The surface that this nanobody covered on single-stranded DNA-binding protein had two parts: a pair of strands joined by a short loop, and a nearby helix. Structures and outcomes alike were computed, so every statement about binding rests on a prediction and not on a measurement. Numbering runs sequentially along each chain.

Target: MNSVQILGNLARDPEVRFTKTGRAVASFTVAATNTYFDSTTNEQKEQTAFINCVAWGKLGEAAGNLRKGSRCFVEGRLNTRSYETQDGQKRYVTEVVANFVGTSLDTQNTDSFGGGSSNFDNFGSSNDENIPF

Starting binder: QVQLQESGGGLVQPGGSLRLSCAASGSDFSIYSMGWYRQAPGKQREQVATIGYLGTTFYADSVKGRFTISRDNAKNTVYLQMNSLKPEDTAVYYCNAYKSDRSGREYTSWGQGTQVTVSS

Folding the sequences together gives this model.
Amino acid sequence: MNSVQILGNLARDPEVRFTKTGRAVASFTVAATNTYFDSTTNEQKEQTAFINCVAWGKLGEAAGNLRKGSRCFVEGRLNTRSYETQDGQKRYVTEVVANFVGTSLDTQNTDSFGGGSSNFDNFGSSNDENIPF
Amino acid sequence: QVQLQESGGGLVQPGGSLRLSCAASGSDFSIYSMGWYRQAPGKQREQVATIGYLGTTFYADSVKGRFTISRDNAKNTVYLQMNSLKPEDTAVYYCNAYKSDRSGREYTSWGQGTQVTVSS
Repeated sequence: MNSVQILGNLARDPEVRFTKTGRAVASFTVAATNTYFDSTTNEQKEQTAFINCVAWGKLGEAAGNLRKGSRCFVEGRLNTRSYETQDGQKRYVTEVVANFVGTSLDTQNTDSFGGGSSNFDNFGSSNDENIPF
Repeated sequence: QVQLQESGGGLVQPGGSLRLSCAASGSDFSIYSMGWYRQAPGKQREQVATIGYLGTTFYADSVKGRFTISRDNAKNTVYLQMNSLKPEDTAVYYCNAYKSDRSGREYTSWGQGTQVTVSS
């Protein structure tokens, strides 16, 4: 089983690129904060993980509409890949490959940009930007 | 499967402008990511600019600020406005269309290319 669920806020604006064949890929980092109680100090503490995520294709282009601070949910799988540095050394990166990216419903219906996975994708006859009634 | 035809290439002086057009035939243009790629003699094909089906754009660093990609879904056409052209922009320019279906199958189409030559 390889399944990951992350809820948090974007640490910065997503970067969207396109492969040589034209497939979109979005890279983004989710800041996920956990709160716990430290009984040795009798204090409530927070710990934040910065999780690298990628989204491909239509999901990727849609995720690229998110912005720094956007509240988002990511469901996907862990993947490890390698690359070479400018020095020729091999490096390994672990990231979440997203199957689903969602945003909070407490934002505007169409944030200034519109979300790719919003309920508006399901309106077959209308959306807010084109509805005259 | 979409078919692509480029036009608008030619000879232009340094500092000049050209507008490339890529007309697509097929029922699905609006769901494709569209792009312009170029290949100079003796070099590998490189990405120049891409516009996704949601309008997200990408530009290679060498053309940012000088080139603008746009699409007109009503006319099934993607454009590349090339300003402030330099001799290093000389290449064959190719139009590209990409999509995937729900099963993850990928569809890629390329045009035949149009020559752009920047020289005095």

The strands and loop spanned target V16 to R23, and the helix carried K58, E61 and A62. The binder's CDR2 lay against the helix and F18, while framework Y37 and CDR3 Y98 met the loop region. Each design was compared with the working design, the best one so far, which was initially the starting binder.

With Y to L at position 53 in place, the binder was predicted to bind worse. This CDR2 tyrosine had rested against target K58, its backbone hydrogen-bonded to E61. Leucine may have suited such charged surroundings poorly, but the variant had no reliable pose to confirm this.

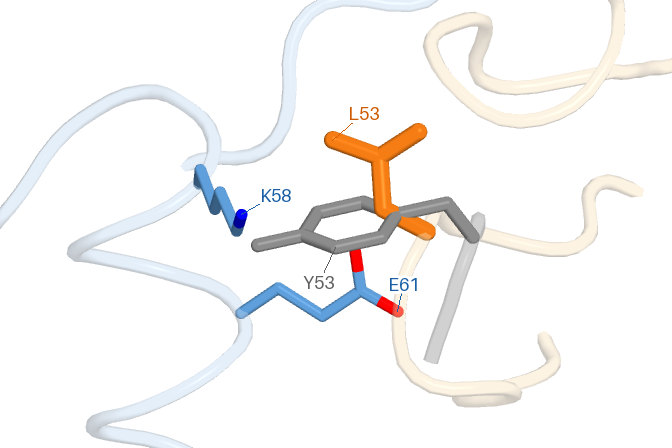
Y to L at position 53 beside target K58 and E61, with the old side chain gray, the new one orange and target residues blue. Only one of the repeated predictions is pictured each time, with dashes for its possible hydrogen bonds; the text goes by what most predictions agree on, which may be fewer bonds.

Changing F to L at position 58 left expected binding about as strong. Leucine lay against target R17 and F18 just as phenylalanine had, suggesting that this CDR2 contact did not require an aromatic ring. The working design kept phenylalanine.

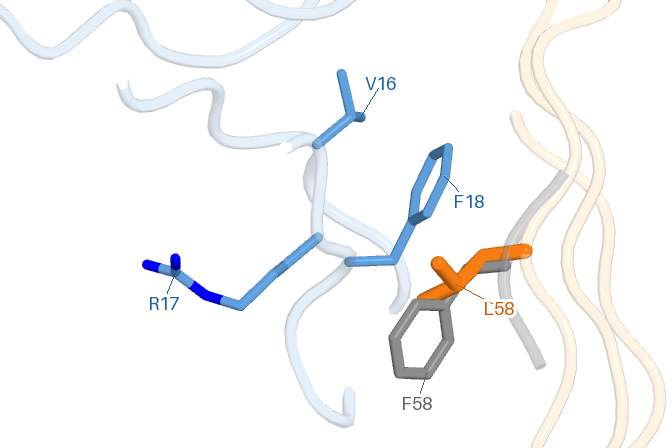
F to L at position 58, with target V16, R17 and F18.

S to Q at position 33 yielded a looser binder in the model. The CDR1 serine had only grazed target F18, G22 and E61. A longer side chain may have crowded that space, although the variant could not be placed with confidence.

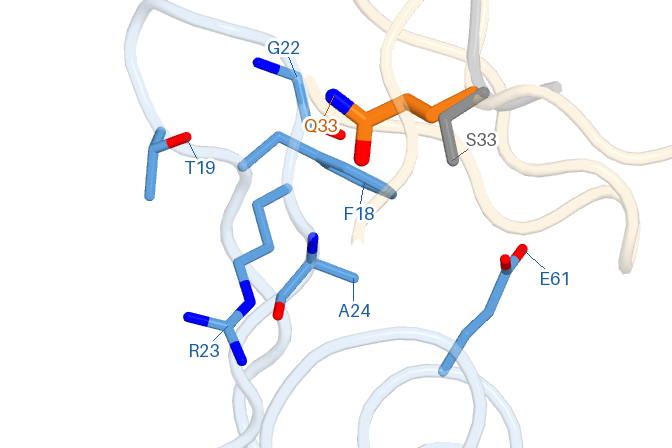
S to Q at position 33, with target F18, G22 and E61.

For T to Y at position 50, predicted binding suffered. Threonine in CDR2 had sat against target F18. The tyrosine variant found no dependable pose, so it remained an inference that the broad, rigid ring did not fit there.

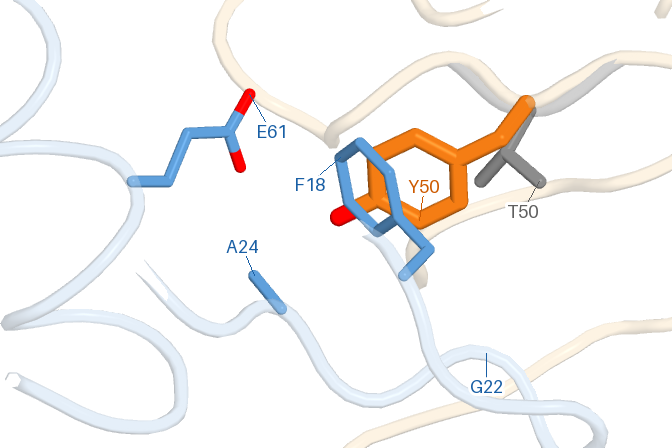
T to Y at position 50, with target F18, G22 and A24.

With T to Q at position 50, the binder was expected to bind better. Glutamine kept the contact with target F18 and reached G22, while binder S33 gained a hydrogen bond to the G22 backbone. A slender, flexible side chain apparently fitted where tyrosine had not. This became the working design.

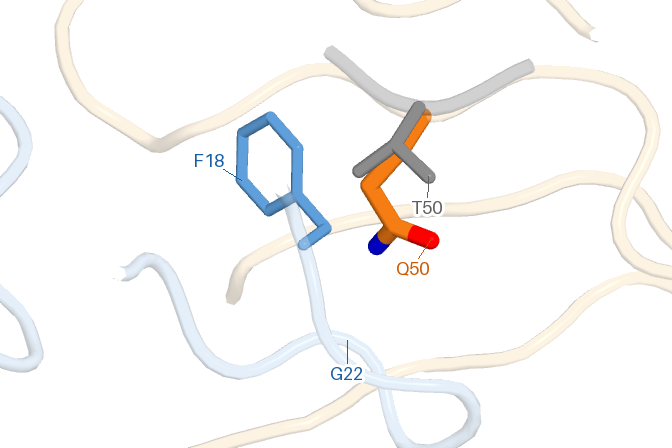
T to Q at position 50, with target F18 and G22.

Substituting Y to R at position 53 was predicted to weaken binding greatly. Tyrosine's contacts with target K58 and E61 gave way to an uncertain pose. Repulsion between arginine and K58 was a plausible cause, though no contact demonstrated it.

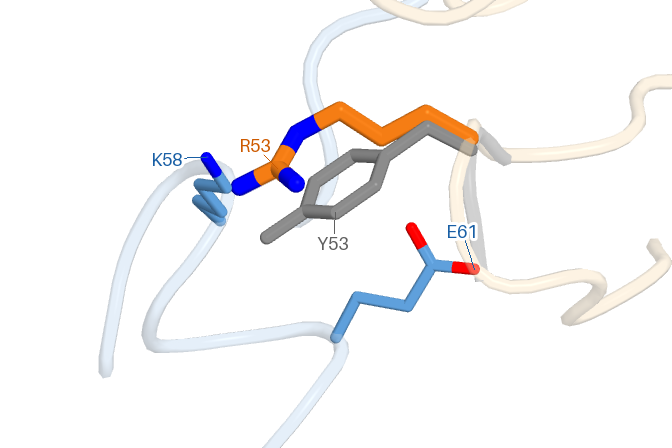
Y to R at position 53, with target K58 and E61.

Y to N at position 98 gave a tighter modelled binder. Asparagine retained tyrosine's packing against target G22 and R23 and added a hydrogen bond to the T21 backbone. Binder Y37 also gained a hydrogen bond to the G22 backbone, and binder E106 now bonded to T21 and lay against R23. The smaller polar side chain probably let the target loop settle closer. The substitution was carried forward.

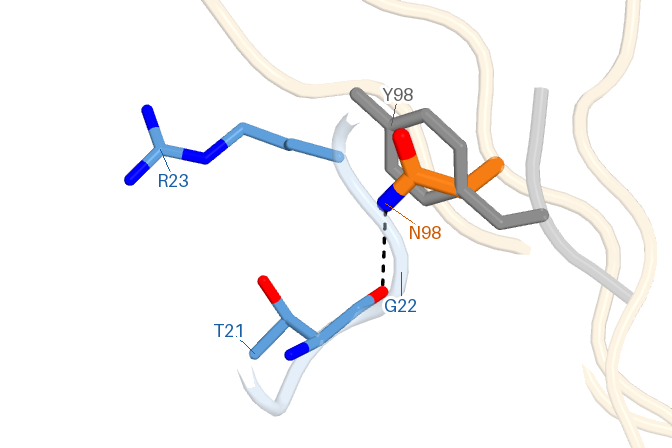
Y to N at position 98, with target T21, G22 and R23.

On S to R at position 100, computed binding fell sharply. The CDR3 serine had been in contact with target R23. Arginine touched R23 and W56, but it brought its positive charge close to that of R23, and the pose moved. Repulsion likely outweighed the added packing.

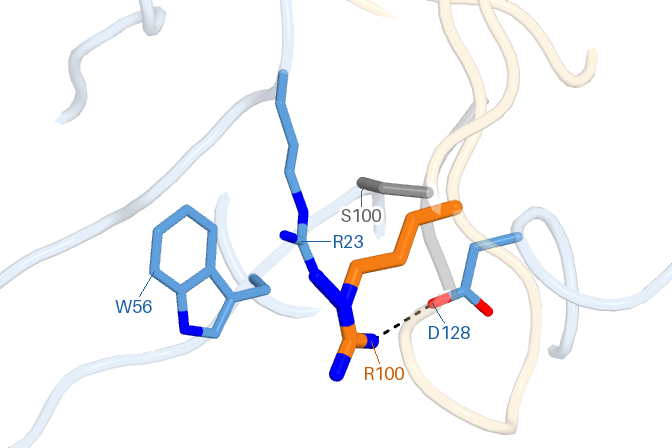
S to R at position 100, with target R23 and W56.

With G to F at position 104, the binder was predicted to bind about the same. Glycine had just brushed target R23, whereas phenylalanine lay against W56 and V97. The contacts did not explain why this new hydrophobic packing brought no gain, and glycine stayed.

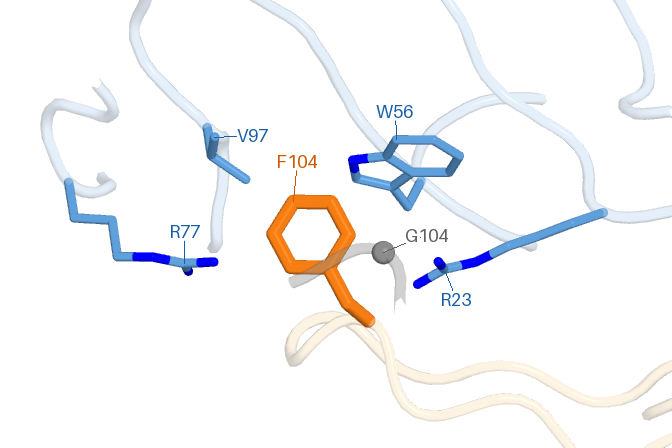
G to F at position 104, with target R23, W56 and V97.

Changing S to W at position 33 made expected binding much weaker. Tryptophan, like serine, hydrogen-bonded to the backbone of target G22, and it also pressed against G22 and R23. Since glutamine had also lost ground here, the likeliest reading was that the position had little room for a larger side chain.

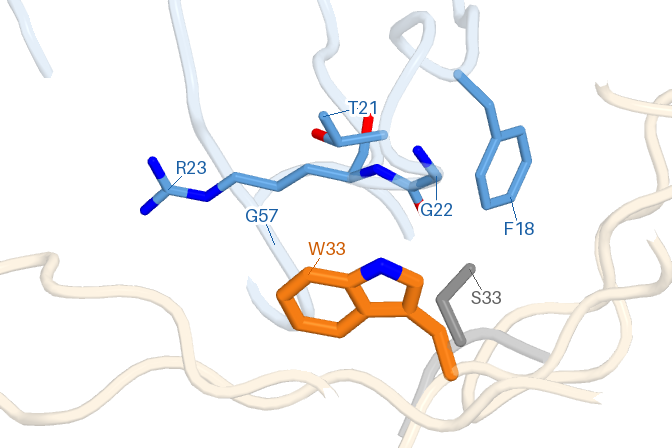
S to W at position 33, with target F18, G22 and R23.

S to E at position 103 yielded a binder roughly equivalent to the working design in the model. Neither side chain at this CDR3 position made lasting contact with the target, so the added negative charge had no evident partner. It was not kept.

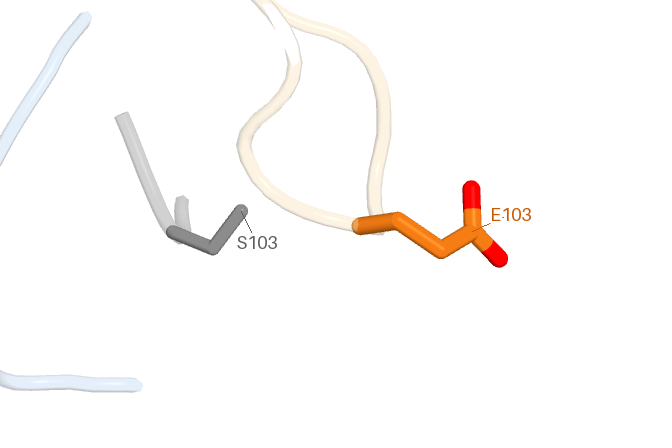
S to E at position 103, with no target residue near enough to be drawn.

For S to Y at position 103, predicted binding was essentially unaffected. Tyrosine reached target N99 and formed a hydrogen bond that serine had lacked. A bond at the edge of an interface may do little more than replace one to water. Serine was retained.

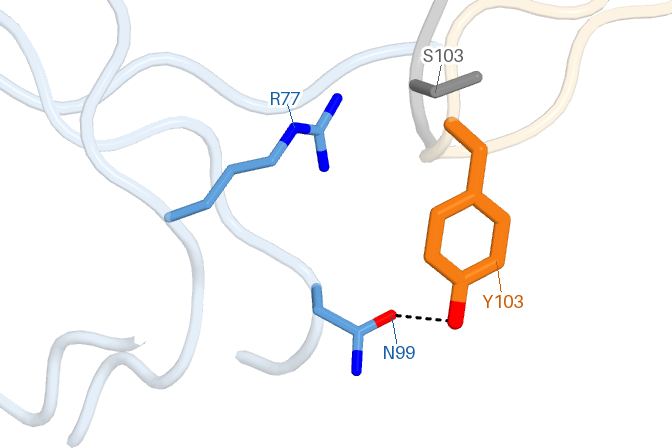
S to Y at position 103, with target R77 and N99.

With T to P at position 56, the binder was expected to bind worse. This CDR2 threonine had touched target F18 and E61 and hydrogen-bonded to E61 through both backbone and side chain. Proline, which has neither a backbone NH nor a hydroxyl, merely rested against V16 and E61, and binder G55 lost its backbone bond to E61 too. The loss of this network around the carboxylate probably accounted for the result.

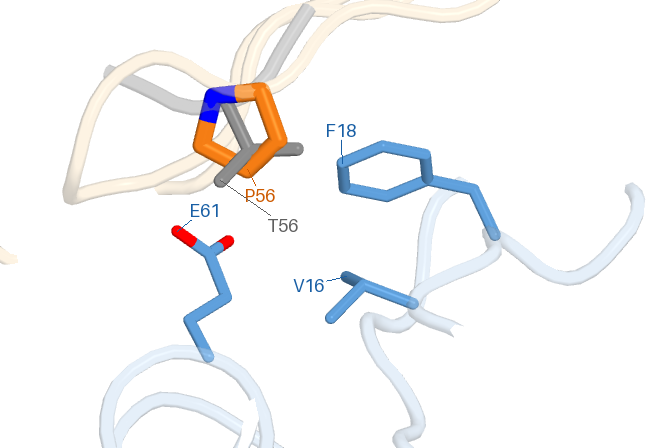
T to P at position 56, with target V16, F18 and E61.

Combining Y to Q at position 53 with R to S at position 102 was predicted to strengthen binding. Glutamine gave up tyrosine's packing on target G57 and E61 but kept the K58 contact and the backbone bond to E61, and binder L54 gained contact with K58. In CDR3, serine shed arginine's packing on target L59 and N99 and its bond to the N99 backbone. A neutral polar residue may have suited position 53 better than leucine or arginine, but neither substitution was tried alone, so neither could be credited. Both entered the working design.

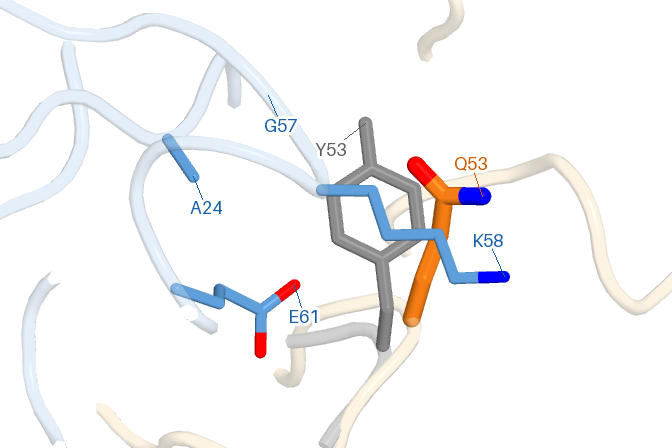
Y to Q at position 53, with target G57, K58 and E61.

G to R at position 55 gave a looser modelled binder. Glycine's backbone had hydrogen-bonded to target E61, whereas arginine hardly touched that residue despite its opposite charge. Binder Y37 gained packing against target K20, but that did not compensate. Glycine may have allowed a CDR2 backbone shape that presented the bond to E61.

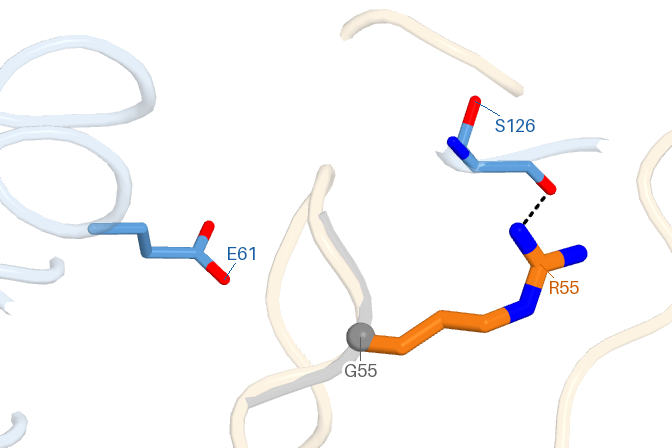
G to R at position 55, with target E61 and S126.

When S to R at position 100 was tried on the current working design, computed binding again dropped steeply. Serine by now both touched target R23 and hydrogen-bonded to it. The variant had no trustworthy pose, but the result agreed with the charge conflict seen earlier.

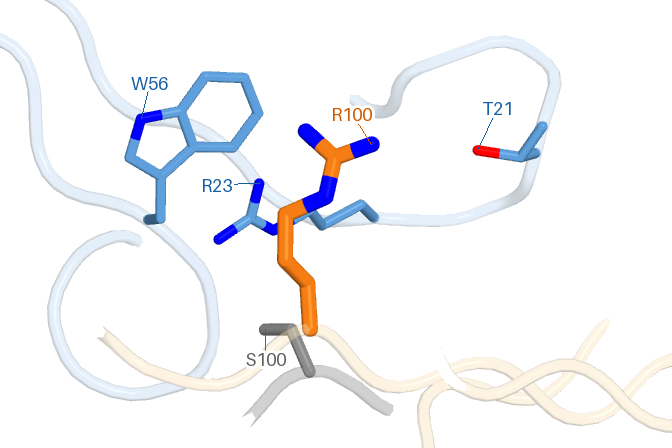
S to R at position 100, with target T21, R23 and W56.

With M to L at position 34 and S to R at position 100 together, the binder was predicted to bind far worse. Neither side chain at CDR1 position 34 had a steady contact with the target. Arginine lost serine's hydrogen bond to target R23 and placed like charges together, and the pose shifted. It had caused a large drop alone, so leucine evidently offered no rescue, and its own effect remained unknown.

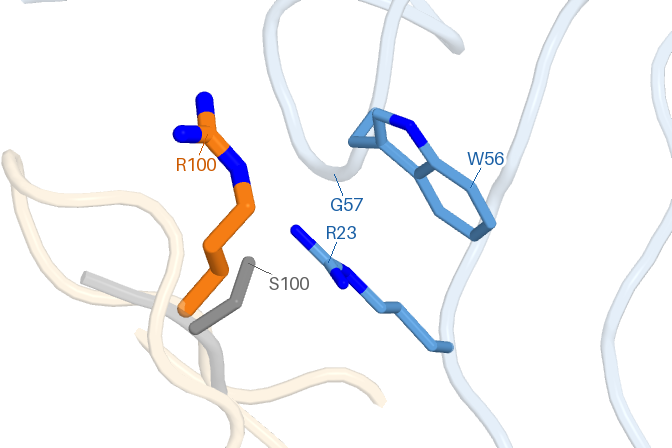
S to R at position 100, with target R23, W56 and G57.

The best design overall carried T to Q at position 50, Y to N at position 98, Y to Q at position 53 and R to S at position 102. It was predicted to bind far better than the starting binder, with a confidently modelled interface.

Final binder: QVQLQESGGGLVQPGGSLRLSCAASGSDFSIYSMGWYRQAPGKQREQVAQIGQLGTTFYADSVKGRFTISRDNAKNTVYLQMNSLKPEDTAVYYCNANKSDSSGREYTSWGQGTQVTVSS

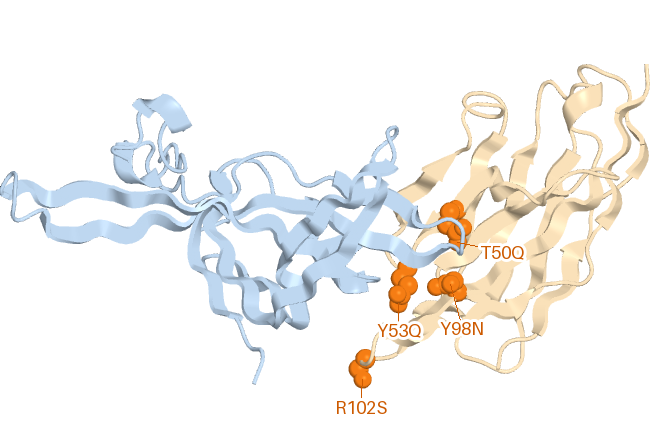
The whole final complex, with the target pale blue, the binder pale orange and the side chains that differ from the start as orange spheres.

At the target helix, the predictions favored a CDR2 whose backbone, from position 53 to 56, hydrogen-bonded to E61, with glycine at 55, the threonine hydroxyl at 56 and L54 packed against the helix. Position 53, beside target K58, accommodated tyrosine or glutamine. Target F18 was covered by a flexible glutamine at binder position 50 and a hydrophobic residue at 58, where phenylalanine and leucine served about equally.

Around target T19 to R23, the predictions favored polar side chains. Binder S33, Y37, Q47 and N98 hydrogen-bonded to the target backbone, while S100 and E106 engaged R23 and T21. They disfavored larger residues at 33, tyrosine at 50, leucine at 53, arginine at 55, proline at 56 and, very strongly, arginine at 53 or 100, close to the target's own positive charges. Extra contacts from positions 103 and 104 brought no predicted benefit.